The target is a DUF3562 domain-containing protein from Georgenia yuyongxinii, or possibly one domain of it. Its site is largely helical, with a short loop, and mixes hydrophobic and charged side chains.

Target sequence: MASRADELHQLDMIIERLAGAHAGTPREHIVATVHAAYARFDASPVRDFVPMLVERAVRRQLGSPVAQAS

Starting antibody Fv: VH: EVQLLESGGGLVQPGGSLRLSCAASGFTLSDHRMSWVRQAPGKGLELVSDIGEKKFDSATYYSDSVKDRFTISRDDSKNTLYLQMNSLRAEDTAVYYCTVSVDDALDYWGQGTLVTVSS VL: DIQLTQSPSSLSASVGDRVTITCRASQSVKFVRYDMLHWYQQKPGKAPKLLIYRASNLQSGVPSRFSGSGSGTDFTLTISSLQPEDFATYYCQHTYQPLGTFGGGTKVEIK

Computed backbone of the complex, before any changes:
Amino acid sequence: MASRADELHQLDMIIERLAGAHAGTPREHIVATVHAAYARFDASPVRDFVPMLVERAVRRQLGSPVAQAS
Amino acid sequence: EVQLLESGGGLVQPGGSLRLSCAASGFTLSDHRMSWVRQAPGKGLELVSDIGEKKFDSATYYSDSVKDRFTISRDDSKNTLYLQMNSLRAEDTAVYYCTVSVDDALDYWGQGTLVTVSS
Amino acid sequence: DIQLTQSPSSLSASVGDRVTITCRASQSVKFVRYDMLHWYQQKPGKAPKLLIYRASNLQSGVPSRFSGSGSGTDFTLTISSLQPEDFATYYCQHTYQPLGTFGGGTKVEIK
């Protein structure tokens, strides 16, 4: 059974990937966006896919690095 | 300039209902997590309810003290947050604040609206 | 869920004093590498105002005499030289997970 510590470790790696892919977006904003997406799973009893679902939701919100224009 | 203005407070009997409103200006309300925080006279702060960003499906959360009695919602066309309060009890007497989060903390607060629940 | 215990519940101090207020969380409020612990000031009859976000970051417009420190479960708000306008109640709050909760508050009175 995955722990919250395991989830947080995976979220750290997700944040690093997103920061690398979205260099024009402040890191603090990426962290806040990941945190907001993660919050909706707080009461979920099934947690095996939470980090993957968080990454998918945040990538959808931030868009493709190639497709984003300022 | 960010501004939050609460309204709809007043005197109500136990078991009654009230709807609080929070008119927002200077930002798009649905882009942020919004909260209702209350403070009973002479007491501390209690976070009552949250509504999340529209981009993450506007997830709602409630404290156990108000769950199933209060409903948080927003109207994006009016840039207004609501708190529908049903089955009011004496312990719901408080000043109710509307707040907005920029990145996690409660960055901006309205001035509050007083709700008094008394027989 | 997560309880925040503030100490002391009240204190009296003189203008110019260094004041410290503590907040202890019943479990870690560290999200990844960020402590989701915030400090607010509330003056009588007014709405609370954010002072410090994520443990140590000073909110814009807040005087530099305010600072925050700590990590995980133990946090401190410091006022380096107390001013007359700092007479207020101070609250910590976590946003680690929904719903965030507040500490019980620390009332600072000017002697």

Numbering is sequential along each chain. Nothing has been assayed, so all structures and effects on binding are model predictions. The parent in each trial is the best design so far.

Trial 1 combines heavy-chain K55S with light-chain Y34I/Y96K. The lysine packs on target Q61, the first tyrosine on E28 and V31, and the second hydrogen-bonds to H35 through its backbone. The variant is predicted to outbind the parent and replaces it. The serine only grazes Q61, the isoleucine packs on V31, and the new lysine keeps the backbone bond. A compact aliphatic residue may suit V31, but no substitution is isolated.

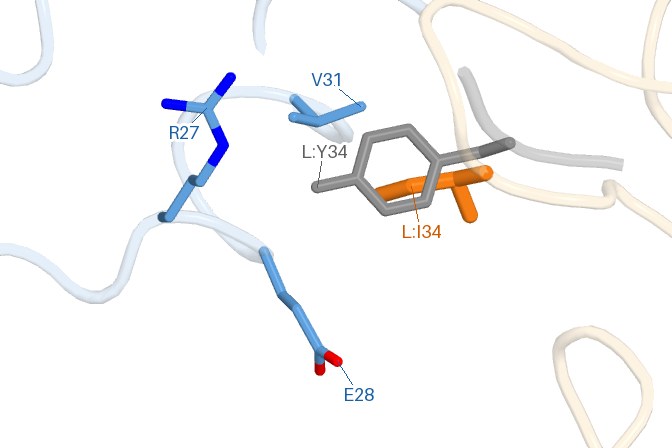
Light-chain Y34I near target R27, E28 and V31, with the old side chain gray, the new one orange and target residues blue. Throughout, dashed lines are the polar contacts of just the one model drawn; some don't hold up in repeat predictions, and the text doesn't count them.

Trial 2 makes heavy-chain D103I in CDR-H3, where aspartate rests on target A32. It is predicted to be detrimental to binding. Isoleucine adds target H29, but the pose shifts, and heavy-chain F56 and D57 lose packing on target T33, A36 and R40. These losses may outweigh the gain.

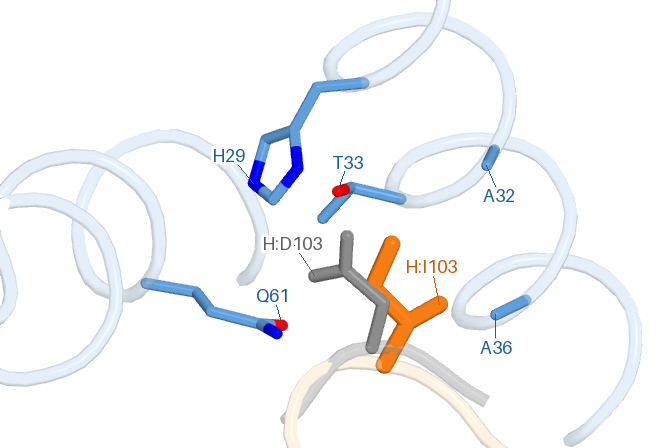
Heavy-chain D103I near target H29 and A32, with the parent overlaid on the new pose.

Trial 3 joins heavy-chain F56Y to light-chain F31W/V32A. The heavy-chain phenylalanine covers target T33, A36, A37, A57 and Q61. The light-chain one covers target L8, L11, V31, V34, H35 and Y38, and the valine meets D12 and I15. The predicted grip is far looser, and no reliable pose emerges. Enlarging both rings may crowd their patches.

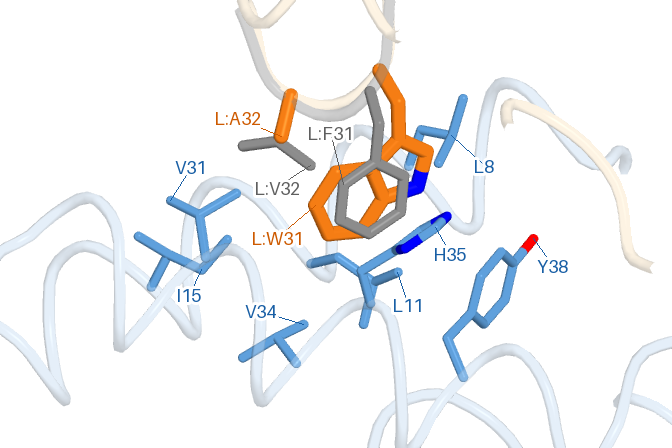
Light-chain F31W/V32A on the parent's pose, near target L8, L11, I15, V31 and H35.

Trial 4 combines heavy-chain D57Q/D103V with light-chain P98R. The aspartates form a salt bridge with target R40 and touch A32, respectively, while the proline packs on A39 and D42. This is likely a poorer binder than the parent. In a different pose, valine meets target T33 and A36, while glutamine and arginine find no lasting partner. Losing the charge pair may contribute.

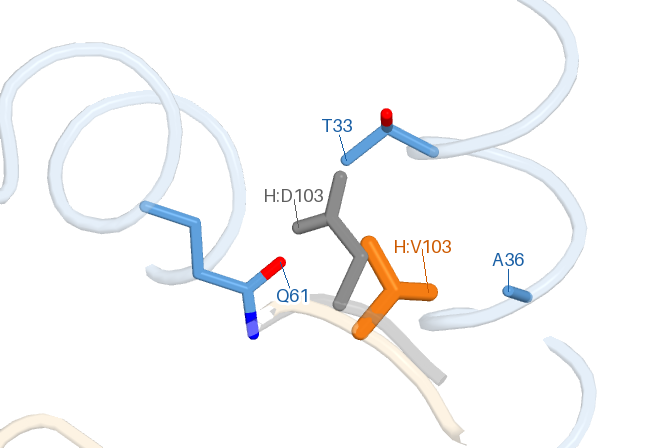
Heavy-chain D103V near target T33, A36 and Q61, with the parent overlaid on the new pose.

Trial 5 combines heavy-chain F56L/D103I with light-chain R33S. The phenylalanine spans target T33, A36, A37, A57 and Q61, and the aspartate touches A32. The arginine pairs with target D12 and E16 but lies near the like-charged R27. The variant is predicted to outbind the parent and is carried forward.

Leucine packs on target A37, R40, F41 and A57, isoleucine packs on H29 and A32, and serine brushes R27 and V31. Target R40 trades its salt bridge with heavy-chain D57 for one with heavy-chain D50 and gains a bond to the backbone of heavy-chain A59, although heavy-chain R33 is now close. This rearrangement may underlie the gain. Because heavy-chain D103I is unfavorable alone, any benefit from it seems to depend on its companions.

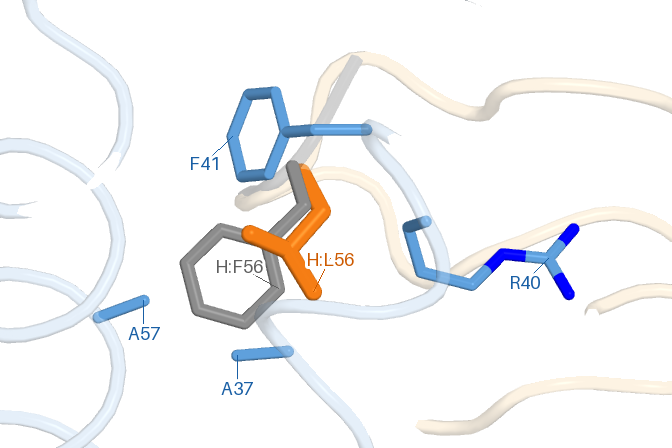
Heavy-chain F56L near target A37, R40, F41 and A57, with the parent overlaid on the new pose.

Trial 6 makes light-chain F31L in CDR-L1, replacing the ring on target L8, L11, V31, V34 and H35. It is predicted to be strongly detrimental to binding. The pose shifts, and leucine touches only target H35 and A39. The broad hydrophobic patch appears to need phenylalanine's flat surface.

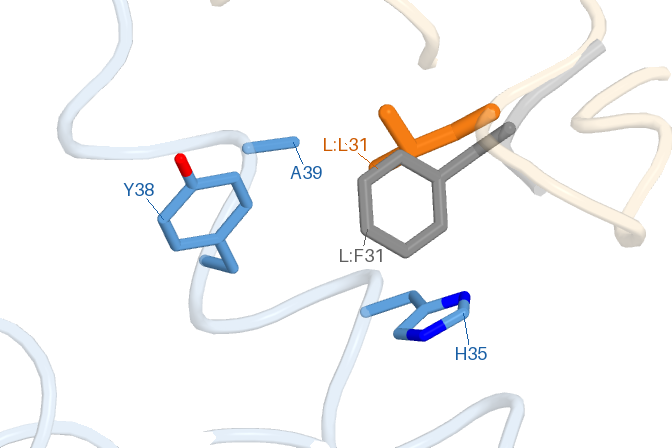
Light-chain F31L near target H35, Y38 and A39, with the parent overlaid on the new pose.

Trial 7 combines heavy-chain R33W with light-chain T95W/P98N. The arginine packs on target R40 despite their like charges, the threonine grazes H35, and the proline rests on D42. The modelled grip is much looser. No pose is dependable, perhaps because the tryptophans lack room.

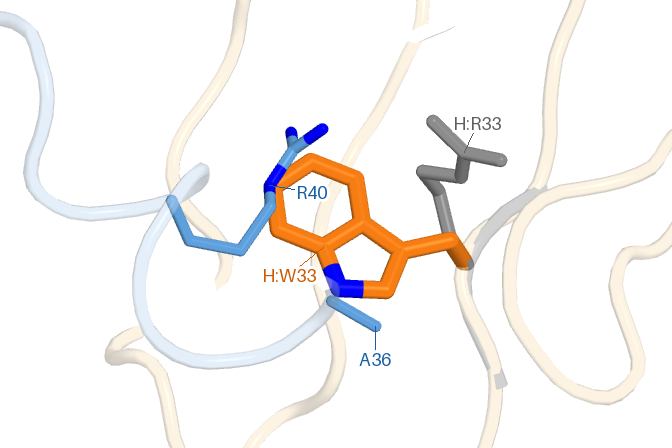
Heavy-chain R33W on the parent's pose, near target A36 and R40.

Trial 8 combines heavy-chain I103F with light-chain I34T/T95R. The heavy-chain isoleucine covers target H29 and A32, the light-chain one covers E28, V31 and A32, and the threonine skims H35. The result is likely a much poorer binder. Phenylalanine adds target E28, the new threonine retains only V31, and arginine makes a backbone bond to H35. The pose shifts and target R40 returns from heavy-chain D50 to D57, possibly undoing the earlier gain.

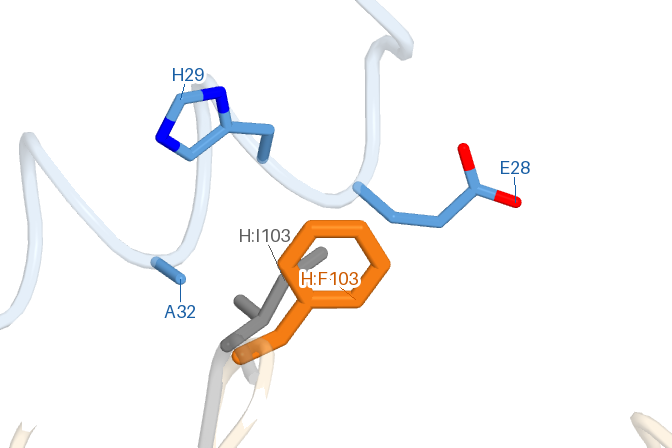
Heavy-chain I103F near target E28, H29 and A32, with the parent overlaid on the new pose.

Trial 9 makes heavy-chain R33E/S55Y/L56F. The arginine lies on target R40, the serine grazes R60, and the leucine packs on A37, R40, F41 and A57. The variant is predicted to underperform the parent by a wide margin, and it has no credible pose. Glutamate could in principle complement target R40, but it may repel heavy-chain D50, or the adjacent rings may crowd CDR-H2.

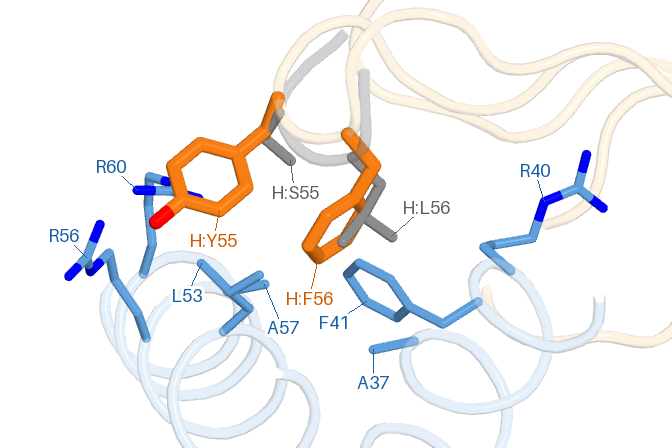
Heavy-chain S55Y/L56F on the parent's pose, near target A37, R40, F41, A57 and R60.

Trial 10 combines heavy-chain G52L/S55L with light-chain S33Y. The original residues lightly touch target R40, R60, and R27 with V31, respectively. The set is predicted to be very detrimental to binding. The model cannot place the binder reliably, so light contact may not imply spare room.

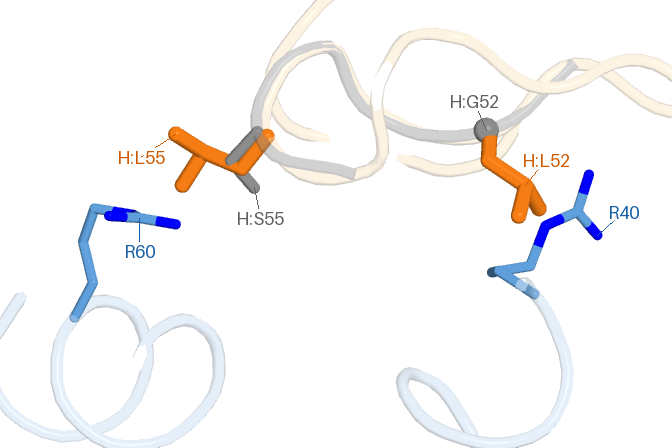
Heavy-chain G52L/S55L on the parent's pose, near target R40 and R60.

Trial 11 makes heavy-chain S55K, restoring lysine where serine grazes target R60. The predicted grip is about as tight as before, and the parent stays. Lysine packs on R60, where like charge may offset the added contact. This hints that the gain in trial 1 comes from the light chain, although the background now differs.

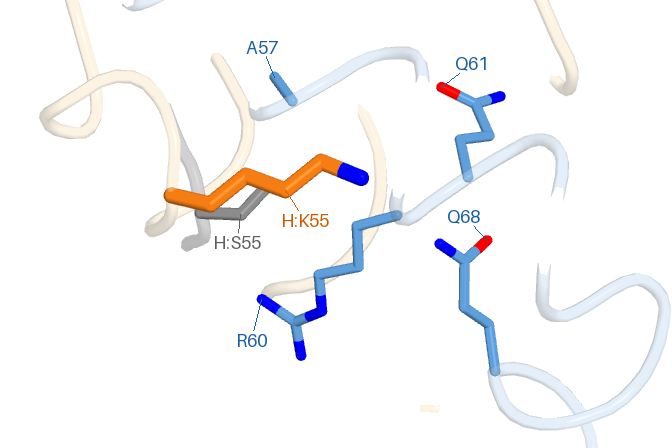
Heavy-chain S55K near target A57, R60, Q61 and Q68.

Trial 12 makes heavy-chain D50F, replacing the salt-bridge partner of target R40. This is likely a poorer binder than the parent. Phenylalanine has no stable target contact, and heavy-chain A59 and Y61 lose their respective backbone bond and packing with R40. The aspartate probably holds this arginine in place for its other partners.

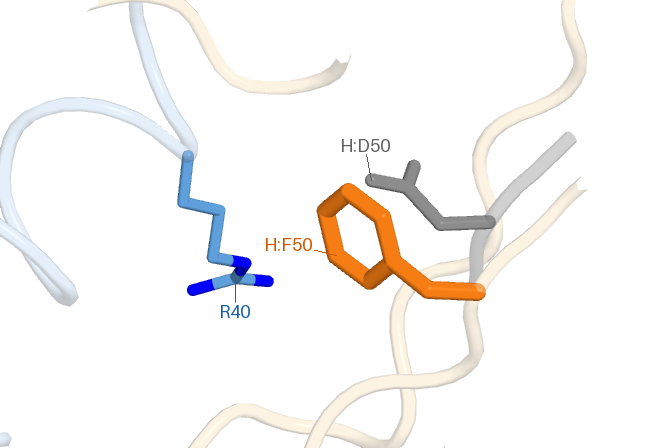
Heavy-chain D50F near target R40.

Trial 13 makes light-chain Q97L in CDR-L3, where glutamine has no persistent target contact. The variant is predicted to outbind the parent and succeeds it. Leucine merely brushes target D42, while light-chain P98 gains packing on target A39. The benefit may come indirectly from a better-seated loop.

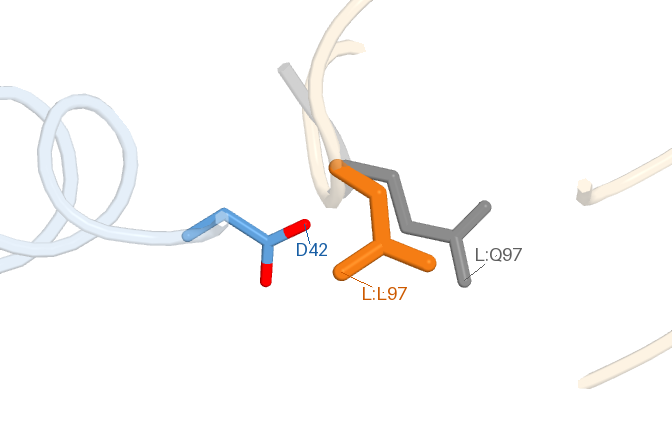
Light-chain Q97L near target D42.

Trial 14 combines heavy-chain G52P with light-chain I34P/K96R. The glycine grazes target R40, the isoleucine covers E28, V31 and A32, and the lysine's backbone bonds to H35. The set is predicted to be highly detrimental to binding. In a different pose, the heavy-chain proline loses contact, the light-chain proline meets target A32, H35 and A36, and arginine only skims D42. The prolines may distort their loops.

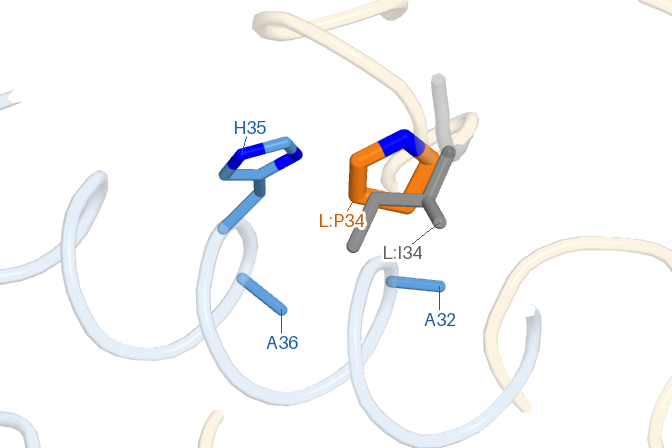
Light-chain I34P near target A32, H35 and A36, with the parent overlaid on the new pose.

Trial 15 makes light-chain S33T, where serine brushes target V31. The modelled grip is essentially unchanged, so serine is kept. Threonine makes the same faint contact, and light-chain V32 loses its packing on target V31. Either small hydroxyl residue seems acceptable.

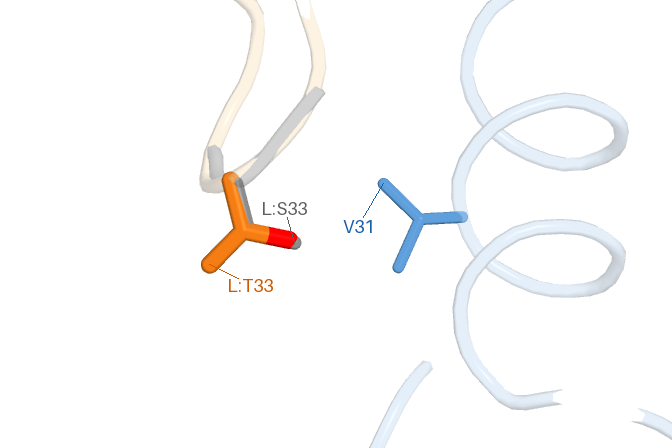
Light-chain S33T near target V31.

Trial 16 combines heavy-chain G52L/S55R with light-chain N57S. The glycine grazes target R40, the serine now packs on R60, and the asparagine hydrogen-bonds to E28. The variant is likely a far poorer binder. Leucine packs on target R40, arginine meets Q61, and the E28 bond disappears. Target R40 again switches from heavy-chain D50 to D57, perhaps displaced by the leucine.

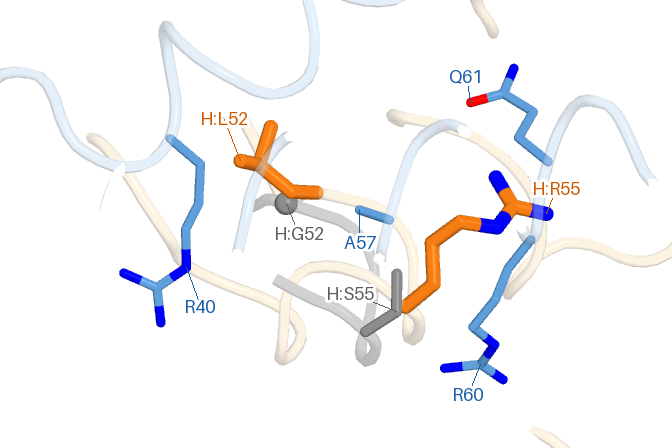
Heavy-chain G52L/S55R near target R40, A57, R60 and Q61.

Trial 17 combines heavy-chain S55I with light-chain V32N/I34N. The serine rests on target R60, the valine on V31, and the isoleucine on E28, V31 and A32. The variant is predicted to underperform the parent severely, and no trustworthy pose is found. Polar amides may be poor cover for target V31, although the heavy-chain substitution could contribute.

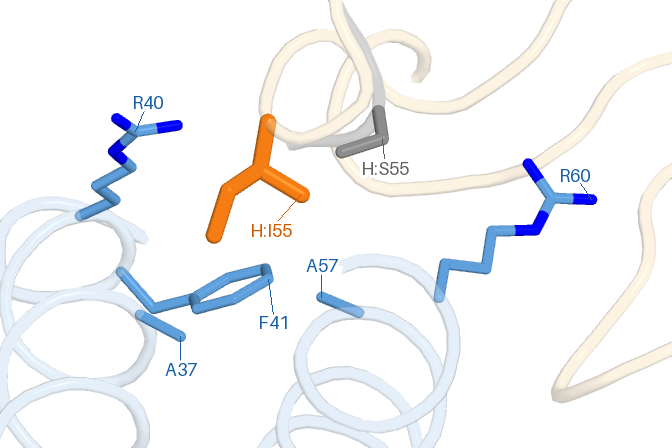
Heavy-chain S55I on the parent's pose, near target A37, R40, F41, A57 and R60.

The best design comes from trial 13 and carries heavy-chain K55S/F56L/D103I and light-chain R33S/Y34I/Y96K/Q97L. It is predicted to bind far better than the starting Fv, with a confidently modelled interface.

Final sequence: VH: EVQLLESGGGLVQPGGSLRLSCAASGFTLSDHRMSWVRQAPGKGLELVSDIGEKSLDSATYYSDSVKDRFTISRDDSKNTLYLQMNSLRAEDTAVYYCTVSVIDALDYWGQGTLVTVSS VL: DIQLTQSPSSLSASVGDRVTITCRASQSVKFVSIDMLHWYQQKPGKAPKLLIYRASNLQSGVPSRFSGSGSGTDFTLTISSLQPEDFATYYCQHTKLPLGTFGGGTKVEIK

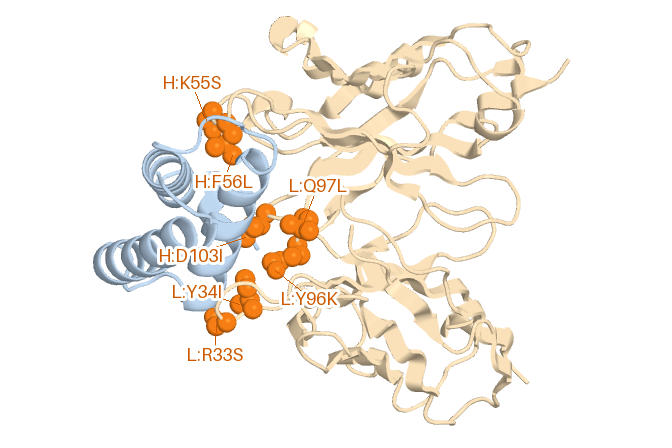
The final complex, with the target pale blue, the binder pale orange and side chains that differ from the start as orange spheres.

The predictions favor a binder that covers the target's hydrophobic helical surface and holds target R40 with an acidic side chain. Single substitutions support light-chain F31 on the patch around target L8, L11 and V31, heavy-chain D50 opposite R40, and leucine at light-chain position 97. Evidence from combinations favors medium-sized aliphatic residues at heavy-chain positions 56 and 103 and light-chain position 34. The best model also retains light-chain R54 and N57 against target E28, and a backbone bond from light-chain K96 to target H35.

Heavy-chain position 55 accepts serine or lysine, and light-chain position 33 accepts serine or threonine. The predictions disfavor shrinking light-chain F31 to leucine or replacing heavy-chain D50 with phenylalanine. They also argue against replacing heavy-chain G52, adding bulky rings at several sites together, or making light-chain position 34 polar, although these changes are tested only alongside others.